Student: The target is a bacterial HIT domain-containing protein. What is its binding site like?

Tutor: It is largely loops and helices, with hydrophobic side chains among polar and charged ones. Every structure and outcome here is a computational prediction, not an experimental measurement.

Student: The target sequence is: MVCKNRALGHFPVQFMKTLFQKILDGEIPSKIVYKDDVCAAINDINPQAPVHVLLFPVKPIARISEASAEDAQILSHLMLTAPKIAEQCGLKDGFRIVINNGLLAGETVPHLHIHILGGRQLHWPPC

The starting minibinder, our first incumbent, is: QSFAEQERLFREVNRQVLARYLEAGLLSPEEVYEQFVEGVAQQAESPEFERRLIAKVERLFRRGRFLEWLFQ

Backbone model:
Amino acid sequence: MVCKNRALGHFPVQFMKTLFQKILDGEIPSKIVYKDDVCAAINDINPQAPVHVLLFPVKPIARISEASAEDAQILSHLMLTAPKIAEQCGLKDGFRIVINNGLLAGETVPHLHIHILGGRQLHWPPC
Amino acid sequence: QSFAEQERLFREVNRQVLARYLEAGLLSPEEVYEQFVEGVAQQAESPEFERRLIAKVERLFRRGRFLEWLFQ
């Protein structure tokens, strides 16, 4: 049996806010384009389409693969809110939602978020 | 994945978001460093990779070289 010595010891228990939590708390200025008790949405700082919105839960679920049954109502709410936001943004002729899970999929912020893309023809295949 | 390939992925991903917030004046260099370290802790594939990358970026940050490294 090989014991591994963690030279750094335990990581601090101290909570560290995600970028989206900092935005919700007003620590980072950003235009919140939708907000309710469960979720919020902002424009992406580097938009990839004429409409590029990020929709995320207030609860800092790290990524979809780490959600649990306790999150089912939040996840349902996110999926139902996405088309309402798309409609508010004028995307009646089509939009795409994307959830990136893990680095190889392009997950950039470790706080679950749905990309809402539209305002131009979107291509297939998606990559 | 090799250490170098995983490191490249973390740099690329973090350039897309944290660098943009830094350039906009919305995060300080210290806040960018802290968010990067948290991202490594949450997304690293192994404890060995996590420890090596965090140790590397901590040294870069202490020397004032972290942002240079991130943006290269």

Binder Tyr21 and Leu27 both touch target Leu19 and Ile28, and Tyr21 also reaches target Ile45. What do Tyr21→Glu and Leu27→Gln do together?

Tutor: The design ranks far worse, with no reliable placement on the target. Polar side chains probably suit this hydrophobic patch poorly, though neither replacement can be blamed alone.

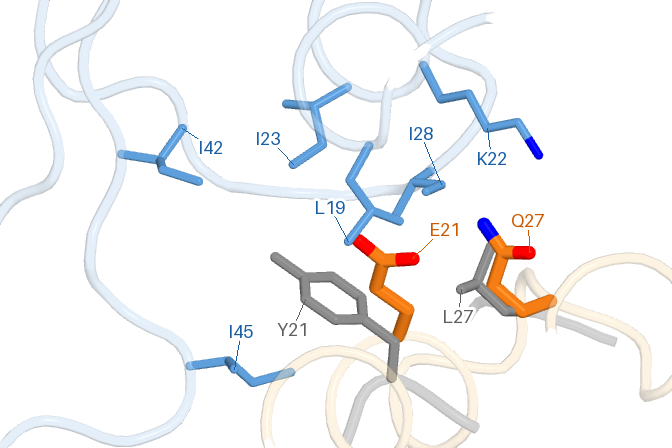
Tyr21→Glu and Leu27→Gln are laid onto the earlier pose near target Leu19, Ile28 and Ile45, with old side chains gray, new ones orange and target residues blue. Only one of the repeated predictions is pictured each time, with dashes for its possible hydrogen bonds; the discussion ignores those that don't recur across predictions.

Student: What about Gln16→Leu, where the glutamine has no stable target contact?

Tutor: The ranking hardly moves, so the incumbent stays. Leucine finds no lasting partner either.

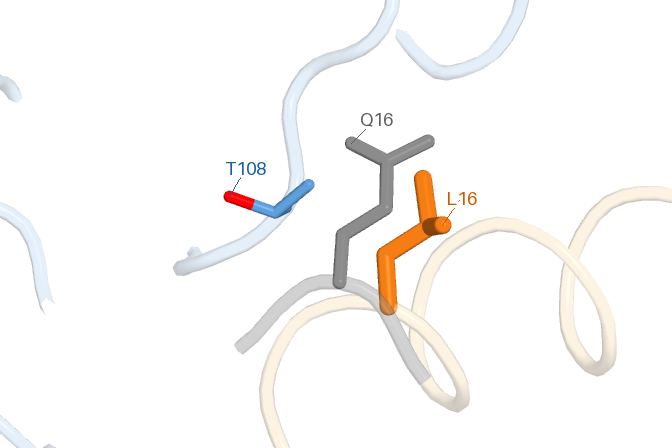
Gln16→Leu is shown with target Thr108.

Student: Binder Val13 rests against target Leu103 and Thr108, and binder Leu26 against target Pro29. How do Val13→Ile and Leu26→Arg fare?

Tutor: The calculation strongly disfavors the pair, and the bound arrangement becomes uncertain. Isoleucine may crowd its neighbors, or arginine may bring charge into a nonpolar contact.

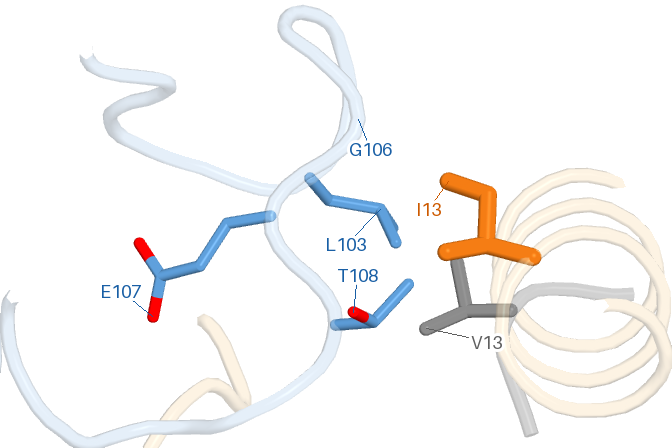
Val13→Ile is shown with target Leu103 and Thr108.

Student: And Glu48→Arg, in the binder's third helix, where glutamate makes no consistent contact?

Tutor: It ranks about the same and is not kept. Arginine does not engage the target either.

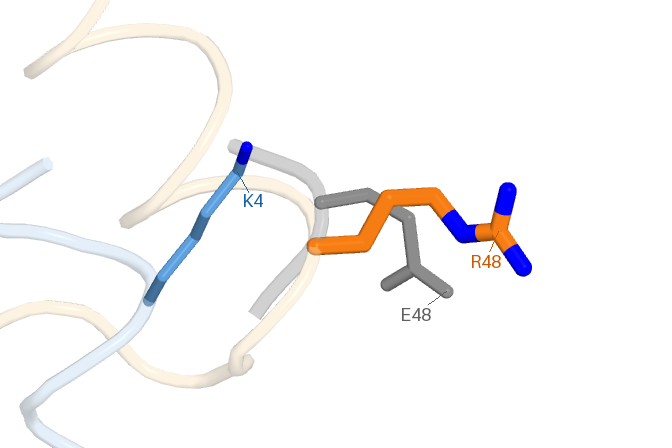
Glu48→Arg is shown with target Lys4.

Student: Binder Leu27 meets target Leu19 and Ile28 from a loop. What happens with Leu27→Met?

Tutor: The design is level with the incumbent, which stays. Methionine holds target Ile28 but loses Leu19. The binder shifts, its Leu9 gaining contact with target Leu103 as its Gln43 loses it, so the changes may balance.

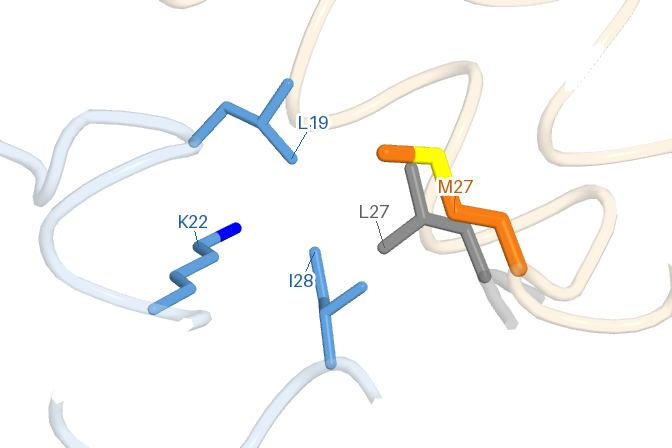
Leu27→Met is shown with target Leu19, Lys22 and Ile28.

Student: Back at the unengaged binder Glu48, what does Glu48→Met do?

Tutor: It makes no real difference. Methionine also lacks a steady partner, suggesting that this position lies outside the interface.

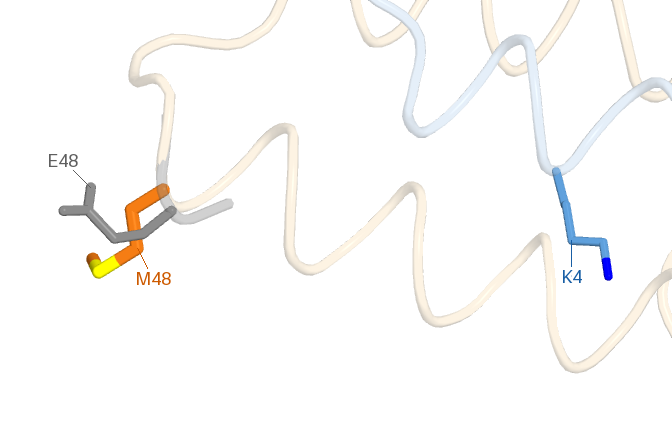
Glu48→Met is shown with target Lys4.

Student: What about Leu26→Val alone, at the contact with target Pro29?

Tutor: It ranks far worse, and the binder cannot be placed with confidence. Valine is hydrophobic too, but its shorter side chain may not reach far enough to anchor the loop.

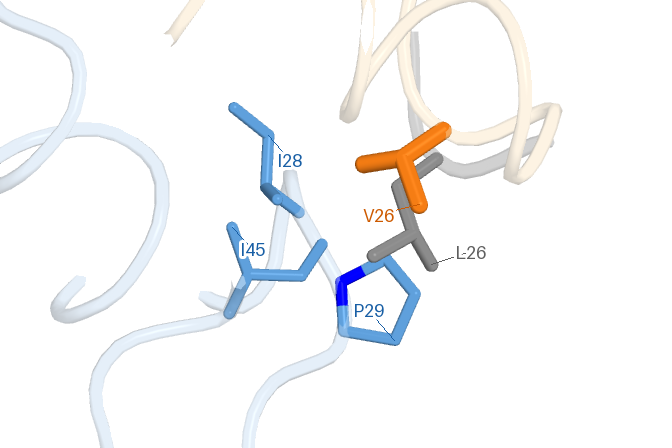
Leu26→Val is shown with target Ile28, Pro29 and Ile45.

Student: Binder Arg20 lies against target Ile45 and Asn46, while binder Tyr33 has no regular contact. How do Arg20→Ala and Tyr33→Ala compare?

Tutor: The pair is favored by the calculation and becomes the incumbent. Ala20 still touches target Ile45, and the binder shifts so that its Glu34 meets target Phe11 and forms a salt bridge with target Lys22. Removing bulk may let the helices settle differently, but the two effects cannot be separated.

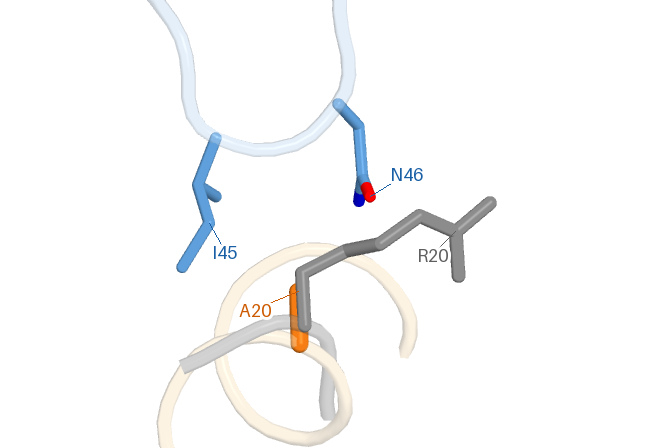
Arg20→Ala is shown with target Ile45 and Asn46.

Student: Binder Gln43 touches target Leu103 and hydrogen-bonds to target Glu107. What follows from Gln43→Asn?

Tutor: The design ranks worse. Asparagine hydrogen-bonds to target Arg63 and Glu107 but loses Leu103. Glutamine's extra methylene probably supplies packing that the new bond cannot replace.

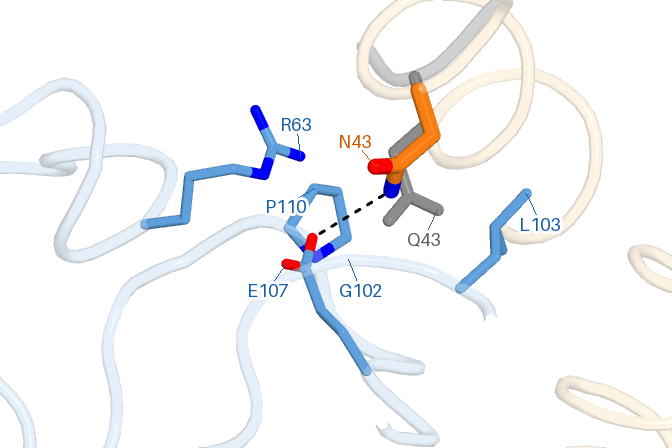
Gln43→Asn is shown with target Arg63, Leu103 and Glu107.

Student: Binder Glu31 only grazes target Lys22. And Glu31→Leu?

Tutor: That is heavily disfavored, leaving no dependable pose. Losing a charge near the lysine could matter, but so faint a contact does not explain so large a drop.

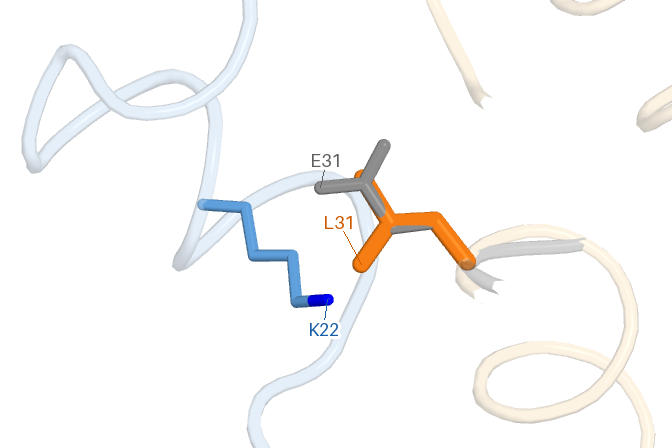
Glu31→Leu is laid onto the earlier pose near target Lys22.

Student: Binder Glu38, in the second helix, sits against target Met16 and Thr18. How does Glu38→Leu fare?

Tutor: It ranks better and is carried forward. Leucine keeps both contacts and adds target Pro110, probably suiting these largely nonpolar surroundings better than a carboxylate. Binder Leu26 gains target Ile28, and binder Gln43 moves its hydrogen bond from target Glu107 to the backbone of target Leu103. The salt bridge to target Lys22 disappears, so it seems dispensable.

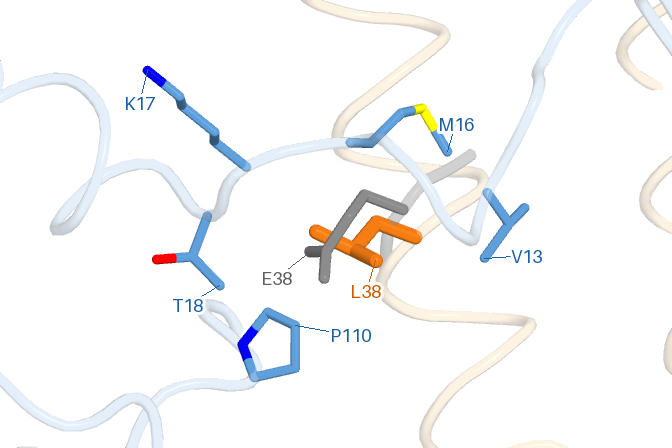
Glu38→Leu is shown with target Met16, Thr18 and Pro110.

Student: Binder Leu26 now touches target Ile28 and Pro29, and binder Glu31 still brushes target Lys22. What of Leu26→Ile with Glu31→Gln?

Tutor: The result is about even, and neither is kept. Isoleucine preserves both contacts, while glutamine just reaches target Ile28. Isoleucine branches like valine, so size may be what matters at position 26, although the incumbent has since changed. Position 31 may need polarity more than charge.

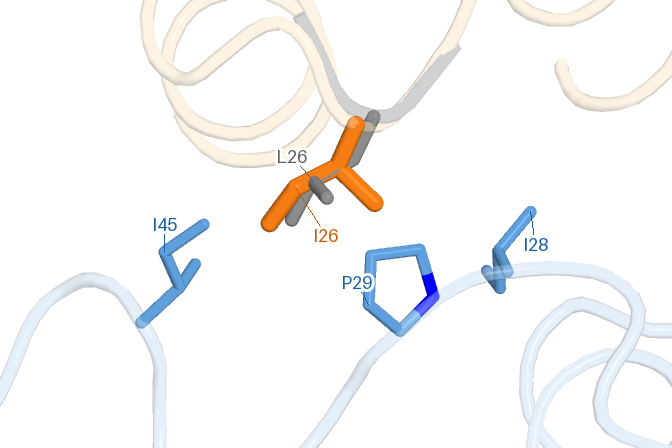
Leu26→Ile is shown with target Ile28, Pro29 and Ile45.

Student: Binder Leu9 contacts target Leu103 and Leu104. What does Leu9→Arg do?

Tutor: The ranking is essentially unchanged, so leucine stays. Arginine retains target Leu104, perhaps through its aliphatic stem, and binder Gln43 leans on target Arg63 instead of Glu107.

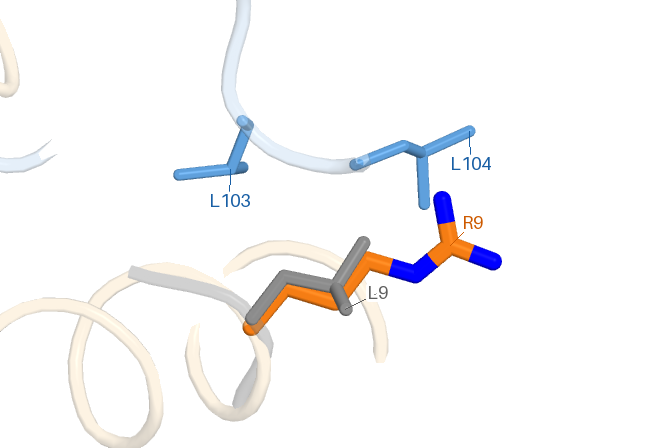
Leu9→Arg is shown with target Leu103 and Leu104.

Student: Binder Gln16 now has a backbone hydrogen bond to target Asn46, and binder Leu38 touches target Met16, Thr18 and Pro110. What about Gln16→His with Leu38→Glu?

Tutor: This design ranks far worse. Histidine keeps the backbone bond, but glutamate holds only target Met16, and binder Gln43 loses its packing against target Glu107. Removing the leucine is the likelier cause, given its earlier effect alone, though histidine may contribute.

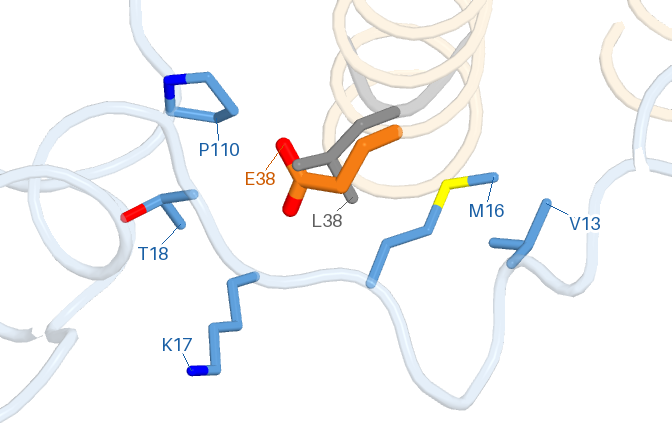
Leu38→Glu is shown with target Met16, Thr18 and Pro110.

Student: Binder Gln42 has a backbone hydrogen bond to target Arg63 and rests on target Pro110. How does Gln42→Ser compare?

Tutor: The calculation favors it, making it the incumbent. Serine keeps both interactions and adds a hydrogen bond to target Arg63. Binder Val37 gains target Met16, while binder Gln43 slips off target Glu107. A short side chain with a hydroxyl plausibly fits better beside the arginine.

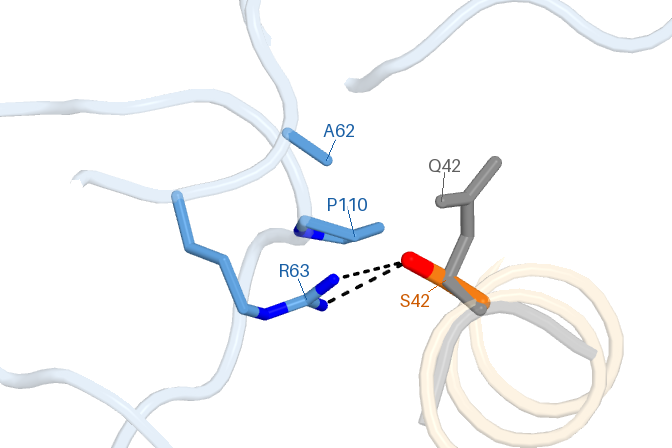
Gln42→Ser is shown with target Ala62, Arg63 and Pro110.

Student: Binder Phe10 lies against target Leu103. And Phe10→His?

Tutor: It ranks about level, so phenylalanine remains. Histidine makes the same contact, suggesting that either ring serves.

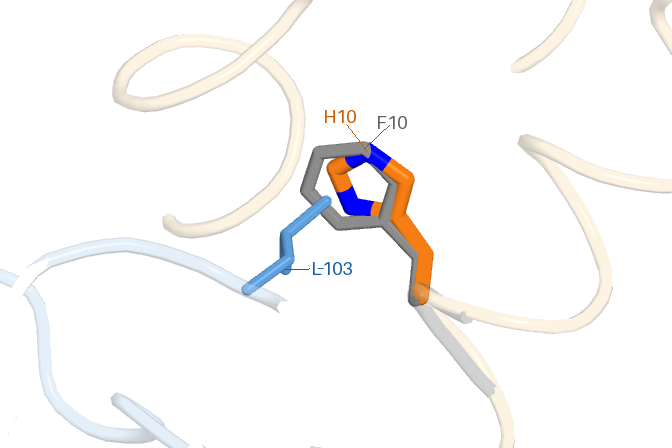
Phe10→His is shown with target Leu103.

Student: Which design is best overall?

Tutor: The one carrying Arg20→Ala, Tyr33→Ala, Glu38→Leu and Gln42→Ser. It ranks far better than the start, with a confidently predicted interface.

Its sequence is: QSFAEQERLFREVNRQVLAAYLEAGLLSPEEVAEQFVLGVASQAESPEFERRLIAKVERLFRRGRFLEWLFQ

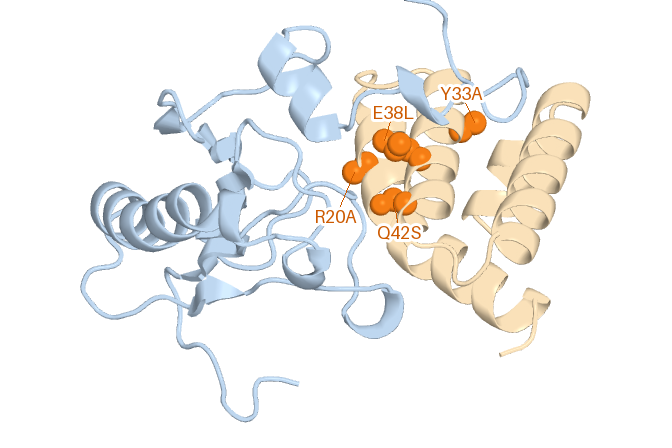
The final complex shows the target in pale blue and the binder in pale orange, with side chains that differ from the start as orange spheres.

Student: So what does this target want from a binder?

Tutor: The predictions favor a broad hydrophobic face supported by hydrogen bonds. Binder Tyr21, Leu26 and Leu27 cover the patch formed by target Leu19, Ile28, Pro29 and Ile45, while binder Leu9, Phe10 and Val13 cover target Leu103 and Leu104. Binder Ala33, Glu34, Val37, Glu58 and Phe61 gather around target Phe11, though no single replacement tests that patch.

Along the binder's second helix, the calculation prefers leucine at 38 against target Met16, Thr18 and Pro110, serine at 42 beside target Arg63, and glutamine at 43, long enough to reach target Leu103. Alanines at binder positions 20 and 33 are favored as a pair. Positions 9, 10 and 48 tolerate the replacements tried.

The predictions argue against shortening binder Leu26 or Gln43, making positions 21 and 27 both strongly polar, returning glutamate to 38, or placing leucine at 31.